Side-chain swaps in a minibinder against a DUF493 protein

The target is a DUF493 domain-containing protein from the PVC group.

Target sequence: MSIRVNHSENGHPDGAPQQVEYPAIFHFRVITEASSAAEPELTVVLAAYRVIEPLAASRASSSGRYCAYSVSIELQTPDELRTLDAALKRVPGVRMVL

Starting binder: HLKLKNWEELRNIAREIVAKKGKTSKKLKDAAEFFIELAEIMEEEEEEYELSDEILDEISEKLIKEDPEYPEFIKKVLEELKNQ

Predicted structure:
Amino acid sequence: MSIRVNHSENGHPDGAPQQVEYPAIFHFRVITEASSAAEPELTVVLAAYRVIEPLAASRASSSGRYCAYSVSIELQTPDELRTLDAALKRVPGVRMVL
Amino acid sequence: HLKLKNWEELRNIAREIVAKKGKTSKKLKDAAEFFIELAEIMEEEEEEYELSDEILDEISEKLIKEDPEYPEFIKKVLEELKNQ
């Protein structure tokens, strides 16, 4: 919930606090430990959703300990957003979803 | 560039946590090291990702859960970031 509000693209809201009209496209960043096998499991989670921009590695941290992935997903309701956020966070190696 | 400032402040605060001797648990230092690298990633991605109050709440929860000895310090620091 809170993290999706940070996407200021055209689902945008955000400078605006918390109101998004659904369906809406959310742009996620998923931060993982670089040594983890998170990418295949993230792909499995996302298979249940309407992916607009596919999961892609965007960069690693300078130490090489963490990787960032981006993905954009159309979600139909706030409950679906909460469900996706929780599912992504349960993937081993995921440290944060933004 | 205001968004860049917010991530820089998180990085600076996390560096101070890592640098403290004696009173900071290993788990808090590990969490702070993660937030240093998170800030690096988000600054390089750029201005489209703002450090929002909701992200700061999530960060605060993670830091406080990892080290209950310093919850007031962490809360104060993160509240200062929100009030910029």
């Amino acid at each position: 919930m809170s993290i999706r509000v940070n996407h200021s693209e055209n689902g945008h809201p955000d400078g605006a606090p918390q109101q998004v009209e659904y369906p809406a496209i959310f742009h996620f960043r998923v931060i993982t430990e670089a040594s983890s096998a998170a990418e295949p499991e993230l792909t499995v989670v996302l298979a249940a959703y309407r992916v607009i921009e596919p999961l892609a590695a965007s960069r690693a941290s300078s130490s090489g300990r963490y990787c960032a992935y981006s993905v954009s997903i159309e979600l139909q309701t706030p409950d679906e957003l909460r469900t996706l956020d929780a599912a992504l966070k349960r993937v081993p190696g995921v440290r944060m979803v933004l | 560039h205001l968004k860049l400032k917010n991530w820089e402040e998180l990085r600076n605060i996390a560096r101070e946590i890592v640098a403290k001797k004696g009173k900071t648990s290993k788990k808090l230092k590990d969490a702070a090291e993660f937030f240093i690298e998170l800030a690096e990633i988000m600054e390089e991605e750029e201005e489209e990702y703002e450090l929002s109050d909701e992200i700061l709440d999530e960060i605060s929860e993670k830091l406080i859960k990892e080290d209950p000895e310093y919850p007031e310090f962490i809360k104060k620091v993160l509240e200062e970031l929100k009030n910029q």

Every structure and every change in binding here comes from prediction, not measurement.

1. The binder's Phe34, on helix 2, rests against target Ile31, Tyr66, Arg95 and Met96, while its Glu54 has no steady partner. Do phenylalanine 34 to methionine and glutamate 54 to leucine make a better or a worse binder? A far worse one, by prediction, with no reliable docking. A flexible chain may be a poor substitute for a flat ring. The starting design remains the incumbent.

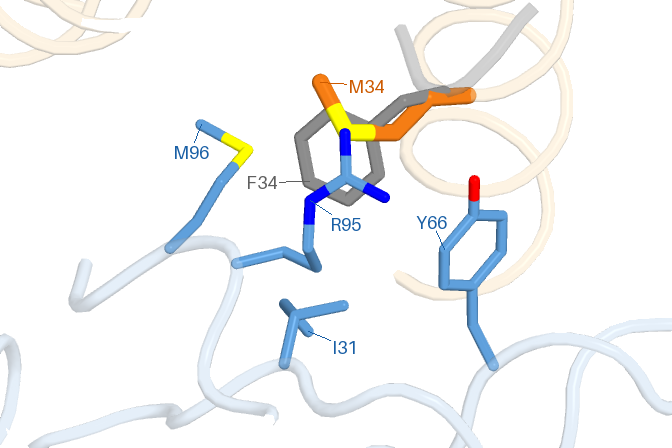
Phenylalanine 34 to methionine, with the old side chain gray, the new one orange, and target Ile31, Tyr66, Arg95 and Met96 blue. These views use one predicted model apiece and draw its polar contacts as dashes; the text goes by what most predictions agree on, which may be fewer bonds.

2. Would phenylalanine 34 to tyrosine, in that same patch, plus serine 52 to threonine, in a loop without steady target contact, be a step backward? Yes, predicted binding worsens sharply, and no convincing complex emerges. Perhaps the added hydroxyl is costly to bury.

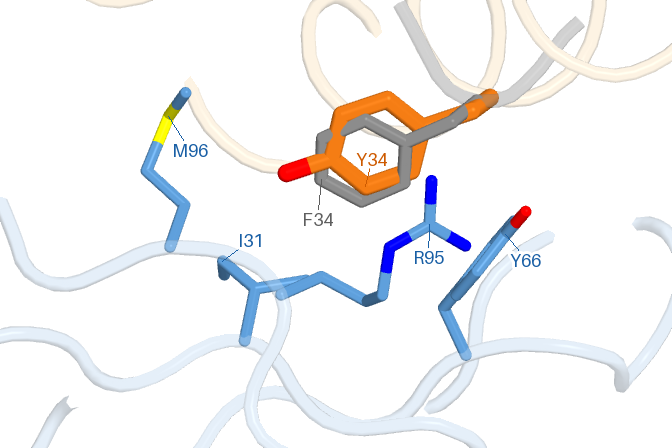
Phenylalanine 34 to tyrosine, beside target Ile31, Tyr66, Arg95 and Met96.

3. Binder Ile41 leans on target Arg59 and Ser61, while binder Asp30 has no lasting contact. Is it true that aspartate 30 to glutamate and isoleucine 41 to methionine leave binding unaffected? No, predicted binding rises, and this variant becomes the incumbent. Glu30 stays unengaged, but Met41 additionally reaches target Ile31 and Ala60, plausibly because it is longer and unbranched. The binder also shifts, bringing its Trp7 against target Leu98 and its Ile55 against target Ser2.

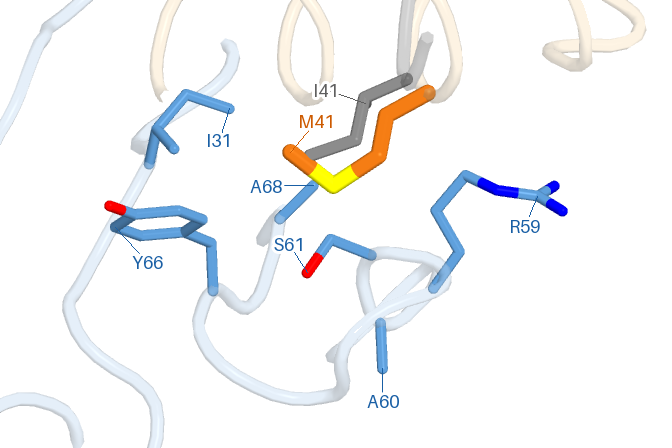
Isoleucine 41 to methionine, among target Ile31, Arg59, Ala60, Ser61, Tyr66 and Ala68.

4. Binder Glu37 hydrogen-bonds to target Ser61 and Ser63, lies against Tyr66 and forms a salt bridge with Arg65. Binder Lys62 only grazes target Arg95. Do glutamate 37 to lysine and lysine 62 to asparagine enhance binding? No, they reduce it in the model. The binder sits differently, and neither new residue keeps a steady contact. A positive charge probably suits the neighborhood of target Arg65 poorly.

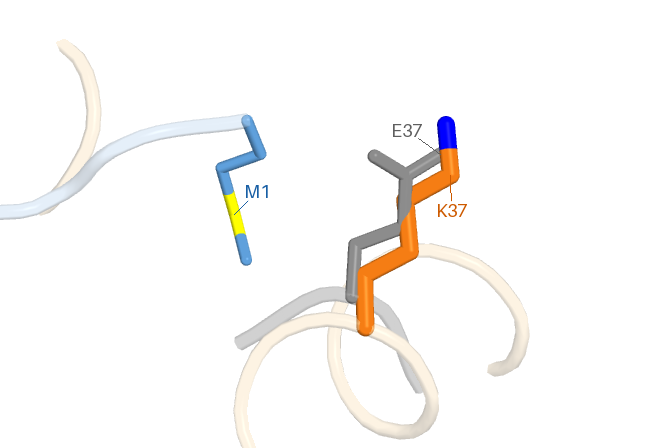
Glutamate 37 to lysine, with the old binder laid onto the new pose and target Met1 drawn.

5. Is the variant with phenylalanine 34 to threonine, at the target's Ile31 and Tyr66 patch, and glutamate 54 to aspartate, where the binder brushes target Met1, a stronger binder? No, it is predicted to be far weaker, and its placement is uncertain. Threonine is probably too small and polar to replace the ring.

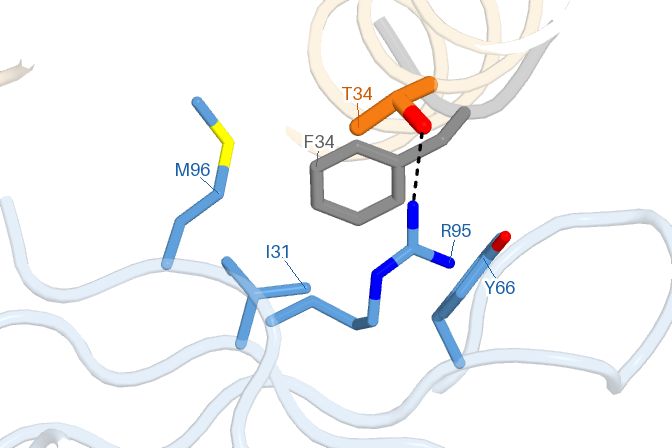
Phenylalanine 34 to threonine, facing target Ile31, Tyr66, Arg95 and Met96.

6. Binder Glu44 lies along target Arg59 and pairs with its charge, while binder Glu50 sits unengaged in a loop. Do glutamate 44 to isoleucine and glutamate 50 to proline give a better or a worse binder? A better one, as computed, and the new incumbent. Ile44 still rests on Arg59, and binder Met41 gains a backbone hydrogen bond with that arginine, although binder Trp7 leaves target Leu98. Nonpolar packing may make up for the salt bridge, or proline may steady the loop.

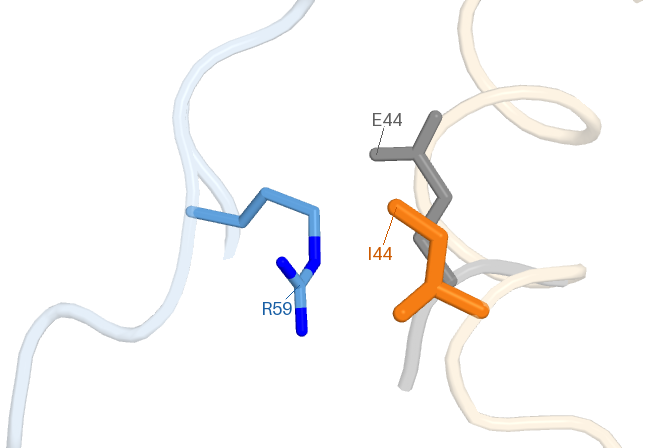
Glutamate 44 to isoleucine, next to target Arg59.

7. Would isoleucine 44 to valine, against target Arg59, and glutamate 48 to histidine, lightly touching target Asn6 and Arg29, be a step backward? Yes, modelled binding worsens. Val44 still meets Arg59, while His48 holds no contact. Less packing surface or a lost negative charge near target Arg29 could be responsible.

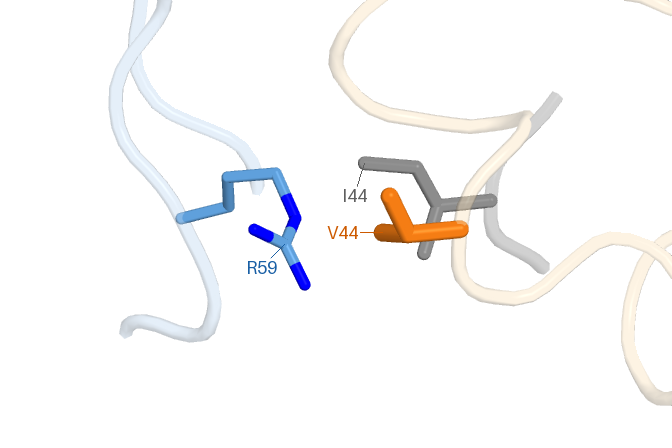
Isoleucine 44 to valine, next to target Arg59.

8. Binder Phe34 occupies its usual patch, and Glu40 hydrogen-bonds to target Ser62. Binder Glu58 bonds to target Ser2, pairs with Lys89 and touches Met96. Is it true that phenylalanine 34 to tryptophan, glutamate 40 to glutamine and glutamate 58 to asparagine leave binding unaffected? No, predicted binding drops steeply, leaving no dependable bound arrangement. An oversized ring and a lost salt bridge are both plausible causes.

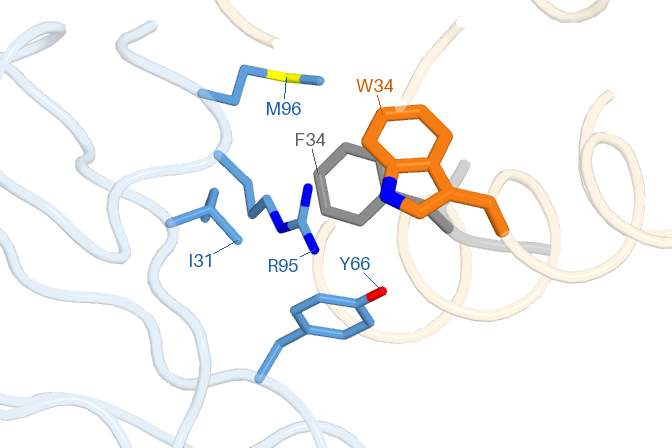
Phenylalanine 34 to tryptophan, with target Ile31, Tyr66, Arg95 and Met96.

9. Binder Glu40 bonds to target Ser62, and binder Glu45 forms salt bridges with target Arg29 and Arg59. Do glutamate 40 to aspartate and glutamate 45 to lysine enhance binding? No, they greatly reduce predicted binding, and the binder cannot be placed reliably. The arginines likely repel lysine, and aspartate may fall short of the serine.

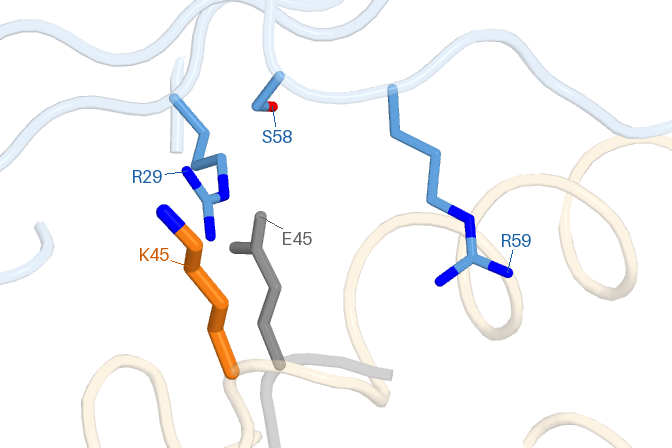
Glutamate 45 to lysine, near target Arg29, Ser58 and Arg59.

10. Binder Met41 now contacts target Ile31, Arg59, Ala60, Ser61 and Tyr66, while binder Glu54 skims target Ile3. Is the variant with methionine 41 to valine and glutamate 54 to leucine stronger? No, it is computed to be much weaker, with no trustworthy fit. Short, branched valine presumably lacks methionine's reach.

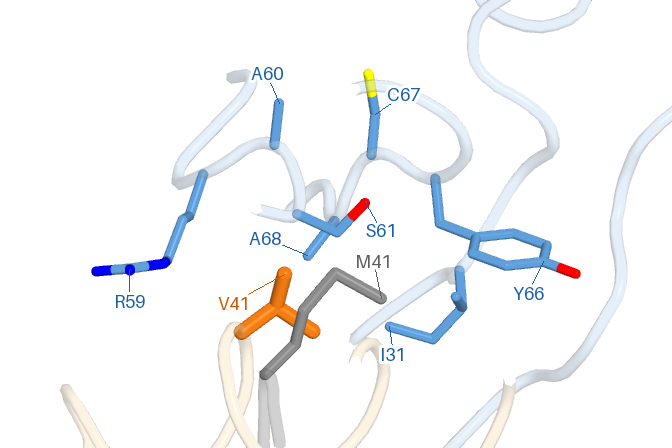
Methionine 41 to valine, among target residues including Ile31, Arg59, Ala60, Ser61 and Tyr66.

11. Binder Phe34 and Met41 share target Ile31 and Tyr66, and binder Met42 covers target Leu98. Do phenylalanine 34 to isoleucine, methionine 41 to tyrosine and methionine 42 to isoleucine make a better or a worse binder? A far worse one, the prediction says, without a settled position. Shape seems to matter beyond hydrophobicity, though no single swap can be blamed.

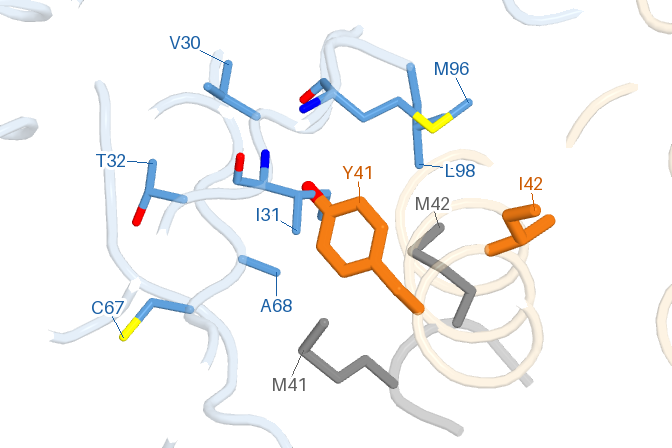
Methionine 41 to tyrosine and methionine 42 to isoleucine, laid onto the earlier design's pose, near target Ile31, Ala68, Met96 and Leu98.

12. Would isoleucine 44 to proline, on target Arg59, and glutamate 48 to glutamine, at the fringe of target Asn6 and Arg29, be a step backward? Yes, binding is expected to worsen. Pro44 still touches Arg59 and Gln48 grazes target Arg4 and Asn6, but binder Glu45 loses its salt bridge to Arg59. Proline may distort the helix that positions that glutamate.

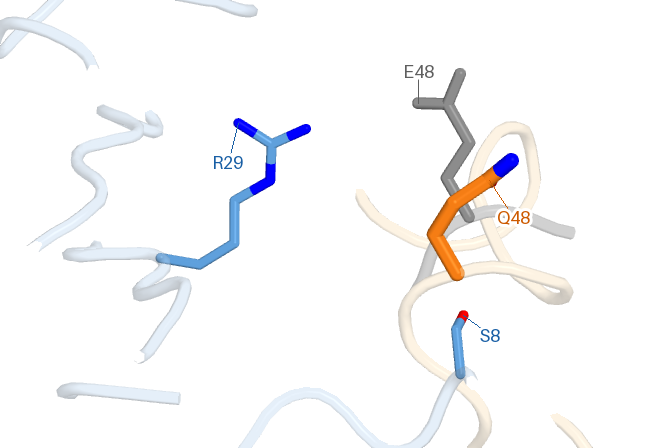
Glutamate 48 to glutamine, with target Ser8 and Arg29.

13. Is it true that phenylalanine 34 to leucine, against target Ile31, Tyr66, Arg95 and Met96, and glutamate 48 to glutamine, near target Asn6 and Arg29, leave binding unaffected? No, computed binding falls a long way. Leu34 keeps only Tyr66, and Gln48 brushes Arg29. Binder Lys62 gains packing and a hydrogen bond to the backbone of target Arg95, but binder Met41 loses its backbone bond with target Arg59. Leucine apparently cannot span the patch as the ring does.

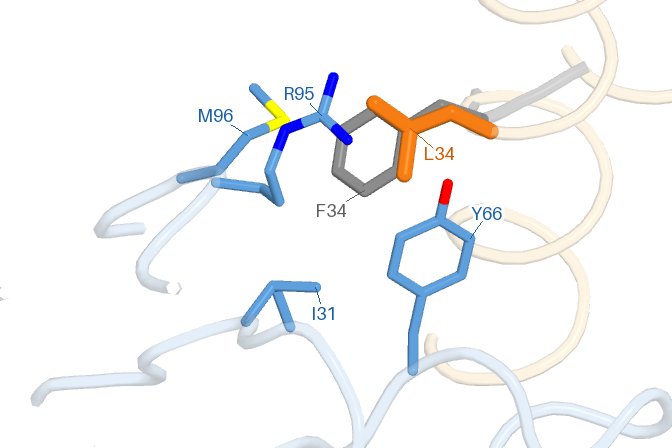
Phenylalanine 34 to leucine, beside target Ile31, Tyr66, Arg95 and Met96.

14. Binder Leu38 presses on target Ile31, and binder Glu45 bridges target Arg29 and Arg59. Do leucine 38 to valine and glutamate 45 to methionine enhance binding? No, predicted binding is much reduced, and no credible docking remains. Methionine cannot form salt bridges, and valine may leave a gap.

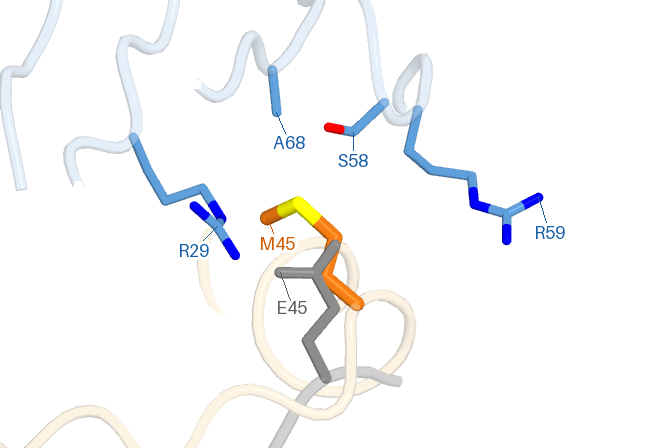
Glutamate 45 to methionine, near target Arg29, Ser58, Arg59 and Ala68.

15. Binder Lys26 has no steady contact, Glu45 pairs with those two arginines, and Tyr49 lies on target Arg29 and Leu98, hydrogen-bonding to the latter's backbone. Is the variant with lysine 26 to proline, glutamate 45 to aspartate and tyrosine 49 to histidine stronger? Yes, it is predicted to be stronger, and becomes the incumbent. Pro26 stays unengaged, Asp45 keeps both salt bridges, and His49 meets target His27 and Arg29, hydrogen-bonding to the arginine. Binder Trp7 also returns to target Leu98. A better polar fit around Arg29 may explain the gain, though the swaps cannot be separated.

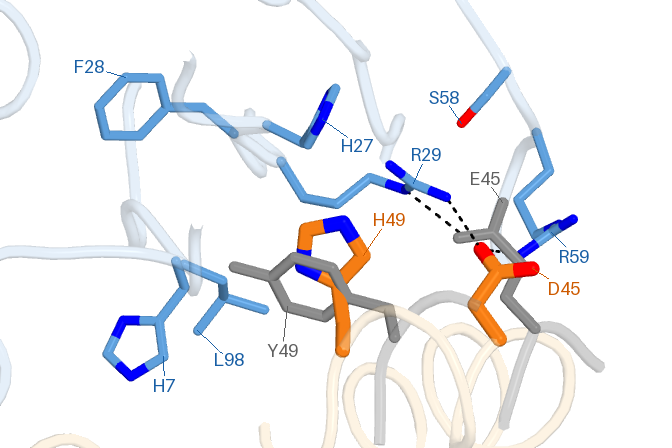
Tyrosine 49 to histidine and glutamate 45 to aspartate, with target residues including His27, Arg29, Arg59 and Leu98.

16. Binder Glu37 engages target Ser61, Ser63, Arg65 and Tyr66, while binder Asn6 and Leu56 lack steady target contacts. Do asparagine 6 to arginine, glutamate 37 to aspartate and leucine 56 to alanine give a better or a worse binder? A far worse one, as modelled. Arg6 and Ala56 stay unengaged, and Asp37 loses Ser61. The binder shifts: its Glu40 gains a bond to the backbone of target Ser62, but its Glu58 and Ile59 lose target Lys89 and Met96, respectively. Aspartate may be too short here, or alanine may loosen the binder's own packing.

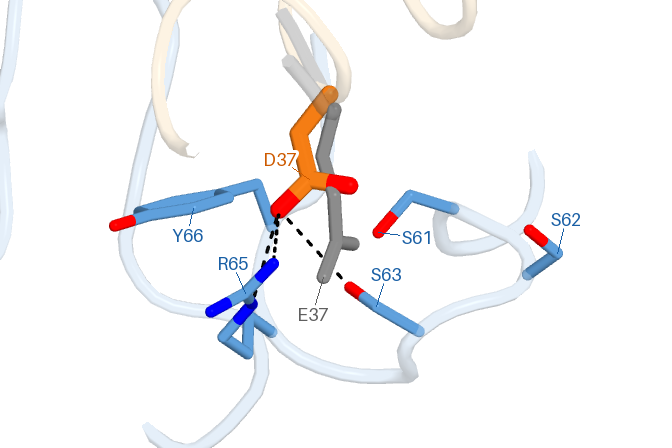
Glutamate 37 to aspartate, beside target Ser61, Ser62, Ser63, Arg65 and Tyr66.

The best design is variant 15, which also carries the swaps of variants 3 and 6 and is predicted to bind far better than the start.

Final binder: HLKLKNWEELRNIAREIVAKKGKTSPKLKEAAEFFIELAEMMEIDEEEHPLSDEILDEISEKLIKEDPEYPEFIKKVLEELKNQ

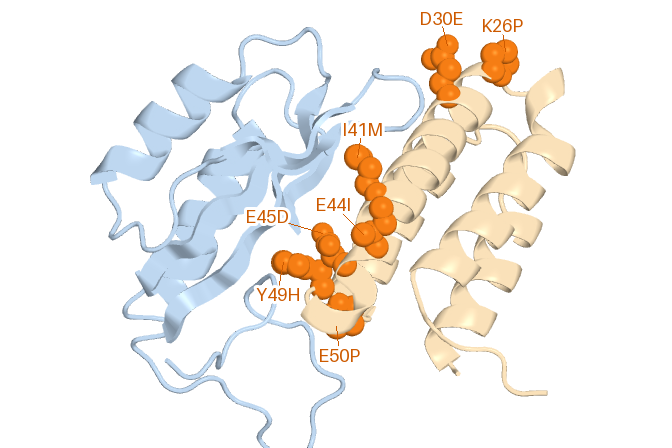
The final complex, with the target pale blue, the binder pale orange and the side chains that differ from the start as orange spheres.

What, then, does this target want? The predictions favor a nonpolar center on helix 2, with phenylalanine at binder position 34 spanning target Ile31, Tyr66, Arg95 and Met96. Leucine at 38 and methionine at 41 meet target Ile31, and isoleucine at 44 lies along target Arg59. Binder Trp7, Met42 and Ile55 cover target Leu98, while binder Phe35 and Ile59 cover target Met96.

Around that center, they favor mostly acidic partners on the binder: Glu37 for target Ser61, Ser63 and Arg65, Glu40 for target Ser62, an acid at 45 for target Arg29 and Arg59, Glu48 and His49 for target Arg29, and Glu58 for target Lys89. They disfavor replacing Phe34, shortening 37, 38 or 41, putting valine or proline at 44, and removing or reversing the charges that face the target's arginines. Because every variant combines swaps, each preference is an inference, with the one for Phe34 recurring most often.